Interviewer: What surface of the target does this minibinder cover?

Designer: A largely helical face, rich in aromatic and other hydrophobic side chains, together with neighbouring strands and loops. The target is a C-type lectin domain-containing protein from Cyprinidae, possibly just one domain of it. All structures and binding outcomes here are computed, and none comes from an experiment.

Interviewer: The target sequence is: MRADIIFMQFEAADRNIRHRTETRKPKKWTKLYISFFFSLLSAPYLNVFSVNPELILIKENLMWSEALRYCRQNHVDLVSVHSEEIQRRVMNVVKWPSTEAVWLGLRHSCTVGIWFWVSGETVCYQNWAPGNGTSEEDCETAVRSGAVQSGGAQRWISRPETDKLNFICRRN

The starting binder, our initial working design, is: SKQETLAALEKLFMENLGDDDKEMEIIAMLIKFILEDAGVDEKKVQKILNMLRDAHINDVENGEEVLEDIRGITKALASR

In silico complex, binder last:
Amino acid sequence: MRADIIFMQFEAADRNIRHRTETRKPKKWTKLYISFFFSLLSAPYLNVFSVNPELILIKENLMWSEALRYCRQNHVDLVSVHSEEIQRRVMNVVKWPSTEAVWLGLRHSCTVGIWFWVSGETVCYQNWAPGNGTSEEDCETAVRSGAVQSGGAQRWISRPETDKLNFICRRN
Amino acid sequence: SKQETLAALEKLFMENLGDDDKEMEIIAMLIKFILEDAGVDEKKVQKILNMLRDAHINDVENGEEVLEDIRGITKALASR
């Protein structure tokens, strides 16, 4: 990628955006953009997996977005179950939950039509229950997220993110 | 090289701190570079860039949530 091409594209885009958005001056976006830019720059396309993640079941009934915020504020993230070994650890941690399913860090994008781990791991290992995890989800009522069944085969199911469930955070 | 491109984008971002429109465009350039380098098709790349631009231009209330989704999607597609 040539830097001179990047600069030319940037200056043209900057001129157009400045003209259209100059009257809005809150600097909230700068705060968000600093954190976001460096989170992408560090290792945005490398898989960095914790070899031995510590998992914590949180027995509070929260919507998916609230559970994500809780994990990111108090631990590291909602759990990413990108291997069979982690799934076995999840099944050991899911003891005595107060909900029929437990939130994972698995979310569907209605814009792009994919399921993704919010921490960025590839969705290679899969444990979907039949009829779940499709690229075409019903996005009309709510965005859908992935949860693990509390009992039985403990497979992953698609649930509206507005459901209030227990959830699993990872500490590392 | 990839490292030279990333360094150039970081320098450009730091030079324009405080101008959130320029910050947004530099972030769009970074996302585009990451996804194109990973072989993601142009239609998906454009959809992701539009998520960013729409949230910025419309000054949405849930901007942090939108950025977190974009980060997760970008990392997931780039990690293949």

What does p.Lys22Gly/p.Lys47Met do, in the binder's second and third helices?

Designer: Predicted affinity is lower. Binder Lys22 lies against target Phe10 and forms a salt bridge with Asp14, while glycine keeps neither contact and generally destabilises helices. Binder position 47 shifts from target Thr111 to Val112. Losing the lysine at 22 is a plausible cause, but the substitutions are not separated.

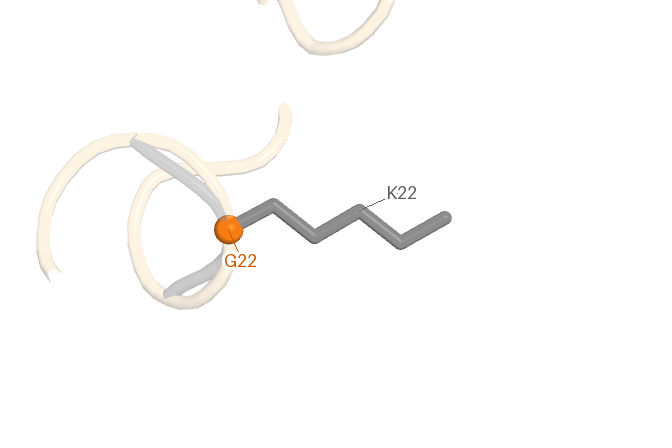
The p.Lys22Gly site, with old side chains gray and new ones orange; target residues, blue in close-ups, are too distant to appear here. Here and below, any dashes link polar atoms that lie close in one sampled model; some don't hold up in repeat predictions, and the text doesn't count them.

Interviewer: And p.Asn58Tyr, in the third helix?

Designer: It lowers predicted affinity. Neither side chain makes lasting contact with the target. Binder Leu12 leaves target Phe7 and Phe10, but the contacts offer no clear explanation.

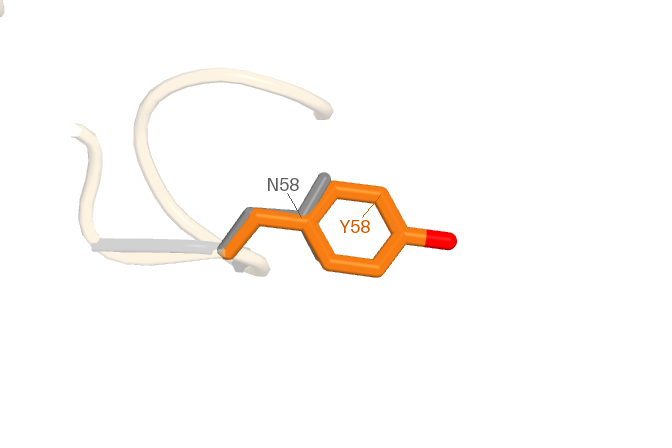
The p.Asn58Tyr site, with no target residue near enough to draw.

Interviewer: What about p.Gly18Asn/p.Asp21Ser, around the start of the second helix?

Designer: Predicted affinity is about the same. The binder gives up hydrogen bonds from the Gly18 backbone to target Lys27 and from Asp21 to target Thr21. Asn18 only grazes target Arg20 and Thr30, and Ser21 has no steady partner, so those bonds seem dispensable. The working design stays.

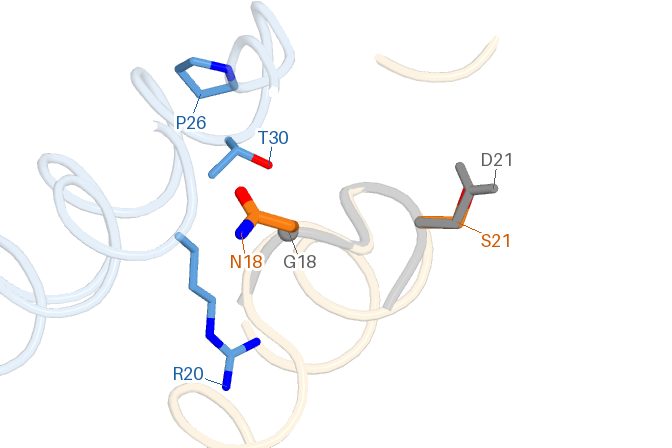
The p.Gly18Asn/p.Asp21Ser substitutions with target Arg20, Pro26 and Thr30.

Interviewer: How does p.Ile34Ser/p.Asp59Arg fare?

Designer: There is little change in predicted affinity, so neither is kept. In the binder's second helix, Ser34 loses a faint contact with target Leu40. In the loop after the third, Asp59 has a salt bridge to target Lys28 and a hydrogen bond to Trp29. Arg59 instead lies along target Pro26, Lys27 and Trp29 and bonds to the Lys27 backbone, which may compensate.

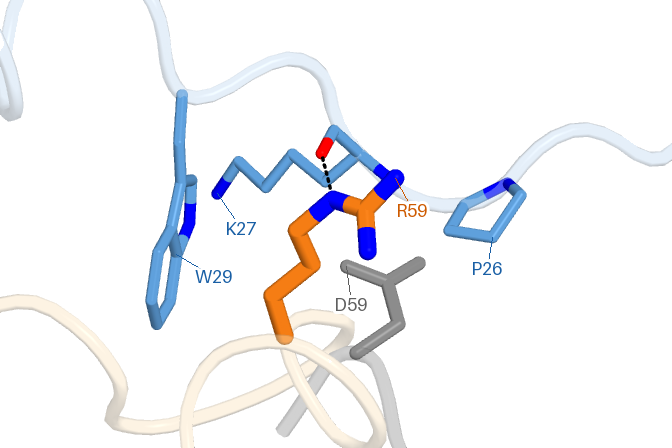
The p.Asp59Arg substitution beside target Pro26, Lys27 and Trp29.

Interviewer: And p.Glu68Asp, in the fourth helix?

Designer: Predicted affinity is higher, and this becomes the working design. Binder Glu68 hardly engages target Arg72, whereas Asp68 forms a salt bridge with it. The charge is identical, so the shorter side chain probably places it better.

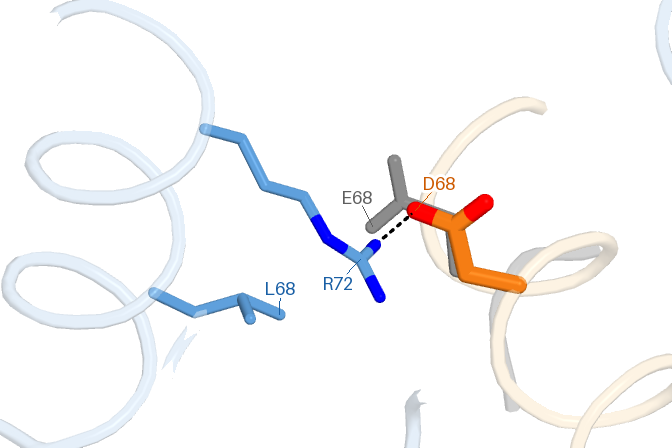
The p.Glu68Asp substitution with target Leu68 and Arg72.

Interviewer: What happens with p.Ile73Met, further along that helix?

Designer: Predicted affinity holds level, and Ile73 stays. Both side chains rest against target Ser109, Val112, Ile114 and Phe116, suggesting that this patch accepts either a branched or a flexible hydrophobic residue.

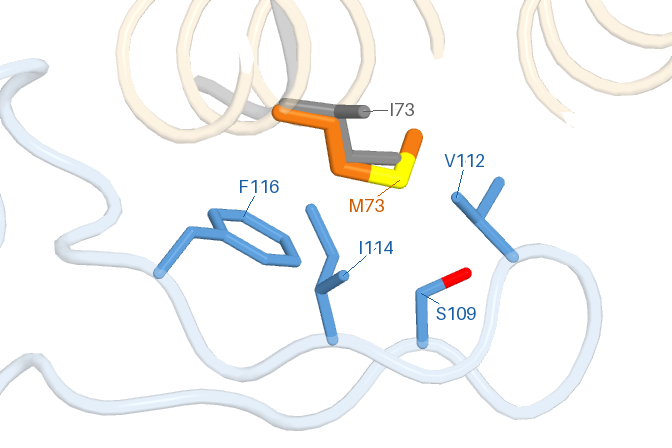
The p.Ile73Met substitution among target Ser109, Val112, Ile114 and Phe116.

Interviewer: What about p.Ile27Thr/p.Lys75His, in the second and fourth helices?

Designer: This design has lower predicted affinity and is set aside. Binder Ile27 reaches target Tyr33, Phe36 and Phe37, while threonine retains only Phe36. Binder His75 stays against target Gly120 and adds a hydrogen bond to its backbone. Either substitution could be responsible.

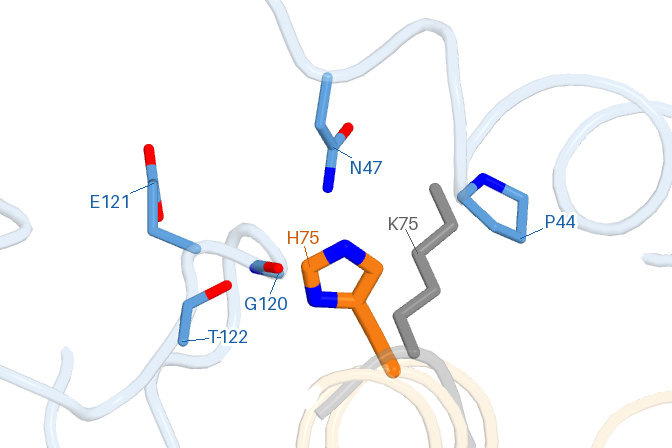
The p.Lys75His substitution near target Pro44, Asn47, Gly120, Glu121 and Thr122.

Interviewer: And p.Lys75Phe/p.Arg80Gln, toward the binder's C-terminus?

Designer: The pair gives higher predicted affinity and joins Asp68 in the working design. Where Lys75 meets only target Gly120, Phe75 also reaches Leu40 and Ala43, a nonpolar surface suited to an aromatic ring. Gln80 settles against target Ile114, which arginine merely brushes. Both may contribute.

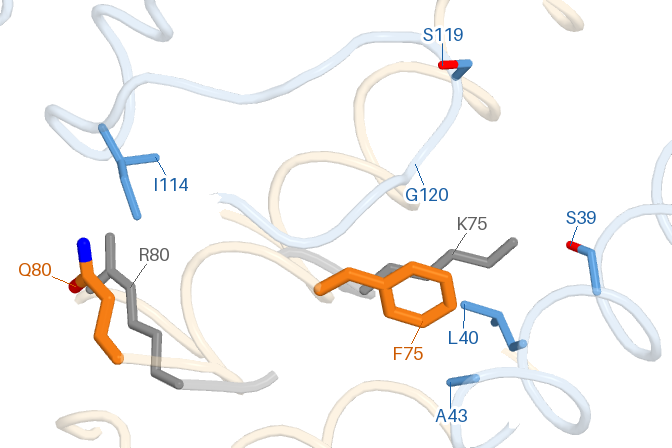
The p.Lys75Phe/p.Arg80Gln substitutions with target Leu40, Ala43, Ile114 and Gly120.

Interviewer: What comes of combining p.Gly18Asn/p.Lys22Gly?

Designer: Predicted affinity drops. Binder position 18 skims target Thr30 either way, but Gly22 again loses target Phe10 and the Asp14 salt bridge. Both designs containing Gly22 fare worse, which casts suspicion on it without isolating it.

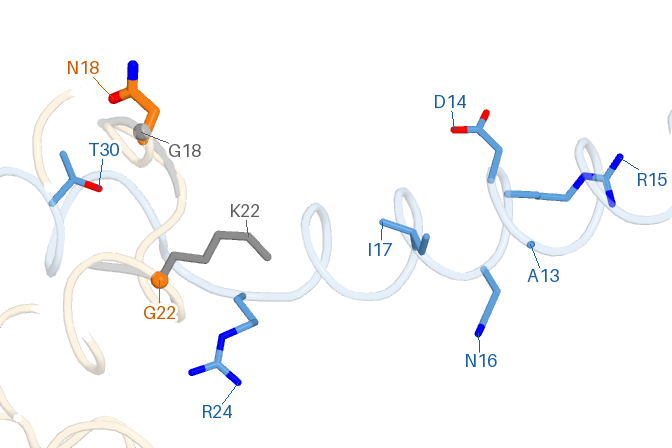
The p.Gly18Asn/p.Lys22Gly substitutions near target Asp14, Ile17, Arg24 and Thr30.

Interviewer: How about p.Glu10Lys/p.Leu12Glu, in the first helix?

Designer: Predicted affinity hardly moves, and neither is adopted. Binder Lys10 lies against target Phe37, Phe38 and Leu41 just as glutamate does, so the side chain's carbon stretch may matter more than its charge. Binder Glu12 loses leucine's contacts with target Phe7 and Phe10, at no evident net cost.

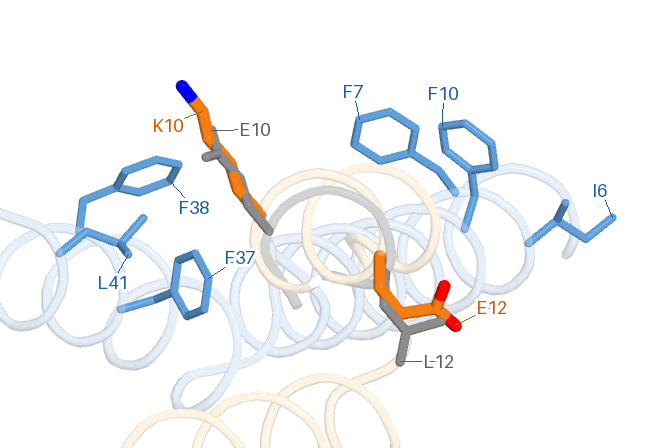
The p.Glu10Lys/p.Leu12Glu substitutions with target Phe7, Phe10, Phe37, Phe38 and Leu41.

Interviewer: And p.Ile27Ser/p.Ile48Val, in the second and third helices?

Designer: Predicted affinity is higher, so both are carried forward. Yet each touches less: Ser27 keeps only target Phe36, and Val48 scarcely reaches target Val112. Elsewhere, binder Ile26 gains target Phe37, and binder Arg71 gains a hydrogen bond to the backbone of target Ser119. Smaller side chains may let the helices settle differently. However, Thr27 shows a similar local pattern in a design that fares worse, so shrinking position 27 is not a sufficient explanation.

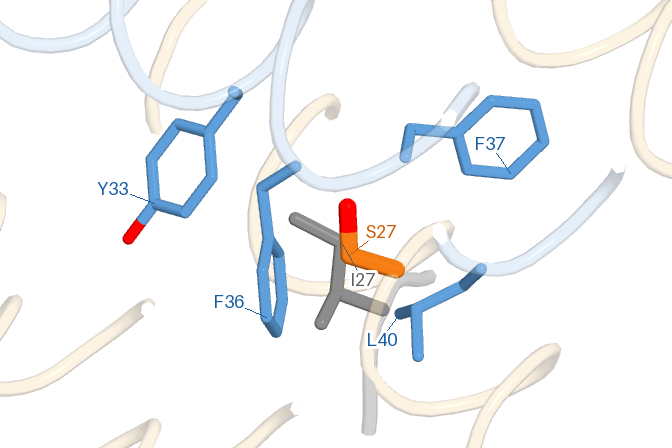
The p.Ile27Ser substitution with target Tyr33, Phe36, Phe37 and Leu40.

Interviewer: What does p.Arg71Ala do, in the fourth helix?

Designer: It leaves predicted affinity lower. Alanine still touches target Phe36 but loses Leu40 and the hydrogen bond to the Ser119 backbone. Arginine stays, and probably suits this spot because its long stem covers hydrophobic surface while its tip donates a hydrogen bond.

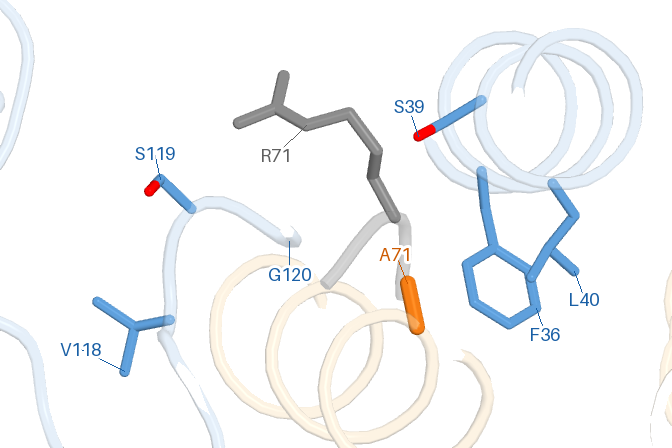
The p.Arg71Ala substitution with target Phe36, Ser39, Leu40 and Ser119.

Interviewer: What about p.Met24Trp/p.Lys44Val, in the second and third helices?

Designer: Predicted affinity is far lower. Trp24 contacts target Tyr33 as methionine does, and Val44 loses only a marginal contact with target Val112. Binder Lys47 also leaves target Thr111 and Val112, and binder Ala76 leaves target Ile114. The bulky tryptophan may disturb the fit, or valine may weaken its helix; the contacts cannot distinguish these.

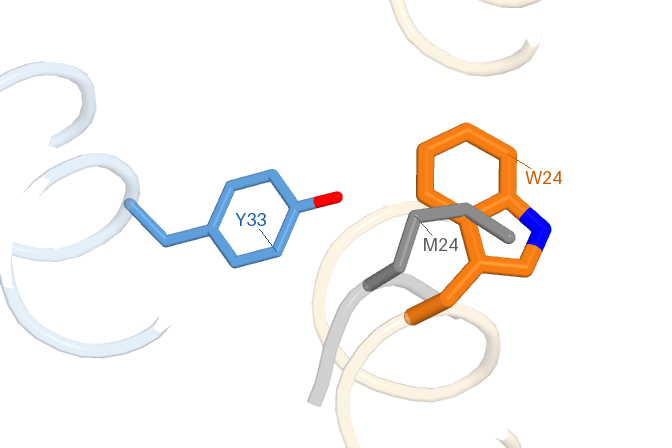
The p.Met24Trp substitution beside target Tyr33.

Interviewer: And p.Met29Tyr/p.His56Glu, in those same helices?

Designer: Predicted affinity is essentially unchanged, as is the working design. Binder position 29 has no steady partner with either residue. Glu56 preserves histidine's hydrogen bond to target Tyr33 and also touches Trp29, so either polar side chain seems to serve.

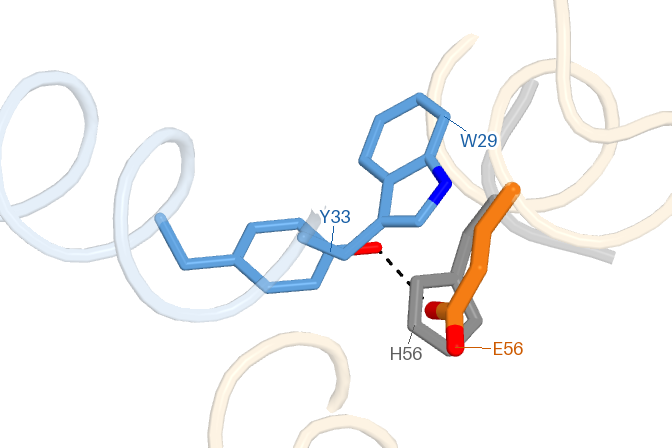
The p.His56Glu substitution with target Trp29 and Tyr33.

Interviewer: How does p.Glu25Asp fare, in the second helix?

Designer: It makes no real difference to predicted affinity and is not kept. Neither acid holds a contact with the target, so shortening it presumably changes little.

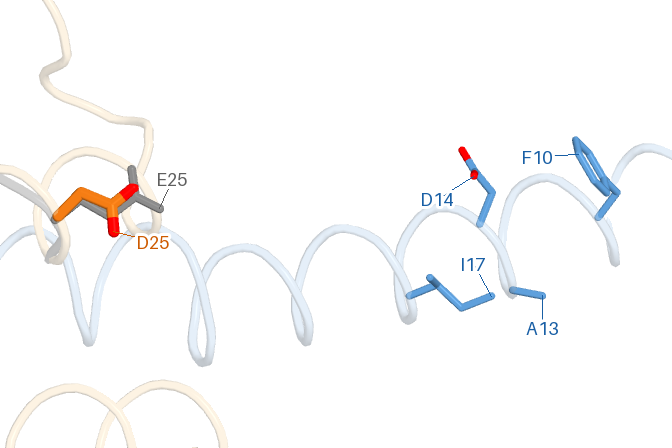
The p.Glu25Asp substitution with target Phe10, Ala13, Asp14 and Ile17.

Interviewer: What about p.Asp20Tyr/p.Glu25Val, also in that helix?

Designer: Predicted affinity stays similar, so neither is retained. Binder Asp20 touches target Trp29, and tyrosine extends to Arg24, Lys25 and Pro26, hydrogen bonding to the Arg24 and Lys25 backbones. Binder Val25 has no steady partner. Extra contacts need not bring a predicted gain.

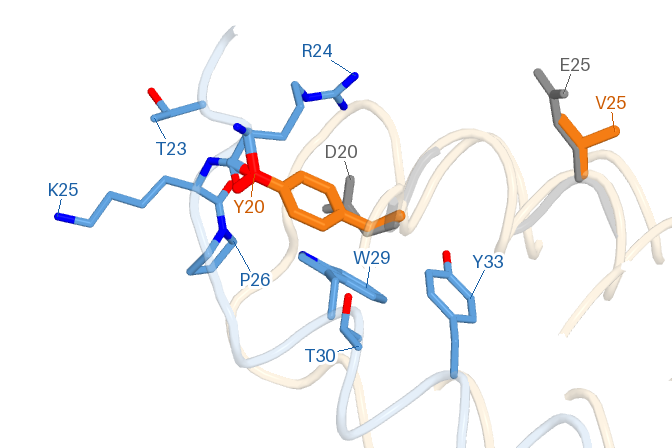
The p.Asp20Tyr/p.Glu25Val substitutions with target Arg24, Lys25, Pro26 and Trp29.

Interviewer: Which design is best overall?

Designer: The one carrying p.Ile27Ser/p.Ile48Val/p.Glu68Asp/p.Lys75Phe/p.Arg80Gln. Its predicted affinity is far higher than the starting binder's, and its interface is modelled with confidence.

Its sequence is: SKQETLAALEKLFMENLGDDDKEMEISAMLIKFILEDAGVDEKKVQKVLNMLRDAHINDVENGEEVLDDIRGITFALASQ

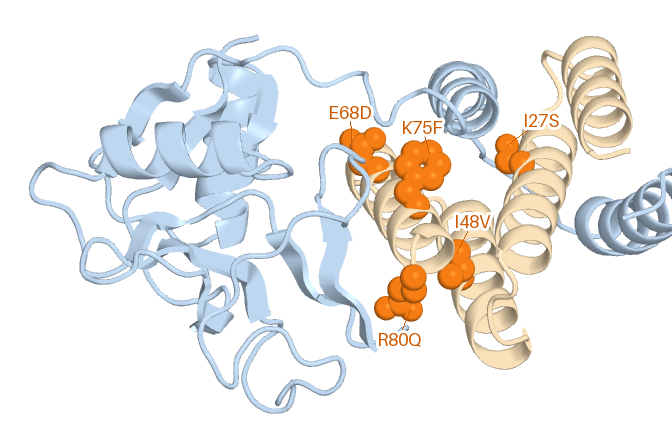
The whole final complex, with the target pale blue, the binder pale orange and the side chains that differ from the start as orange spheres.

Interviewer: So what does this target want from a binder?

Designer: The predictions favor hydrophobic coverage of the target helix from Trp29 to Ala43, supplied by binder Phe13, Met24, Leu30, Ile31, Leu67 and Phe75. Binder Ile73, Ala76 and Leu77 cover the neighbouring patch of target Val112, Ile114 and Phe116, with methionine also acceptable at 73.

The clearest preferences, each isolated by a single substitution, are a short acid at binder position 68 facing target Arg72, and arginine at 71 reaching the target's Ser119 backbone. Binder Phe75 with Gln80, and Ser27 with Val48, are favored as pairs. Position 56 accepts either histidine or glutamate as a hydrogen-bond partner for target Tyr33, and position 25 appears tolerant.

In the binder, the predictions favor avoiding alanine at 71, tyrosine at 58, the combinations containing Gly22, Thr27 with His75, and above all Trp24 with Val44.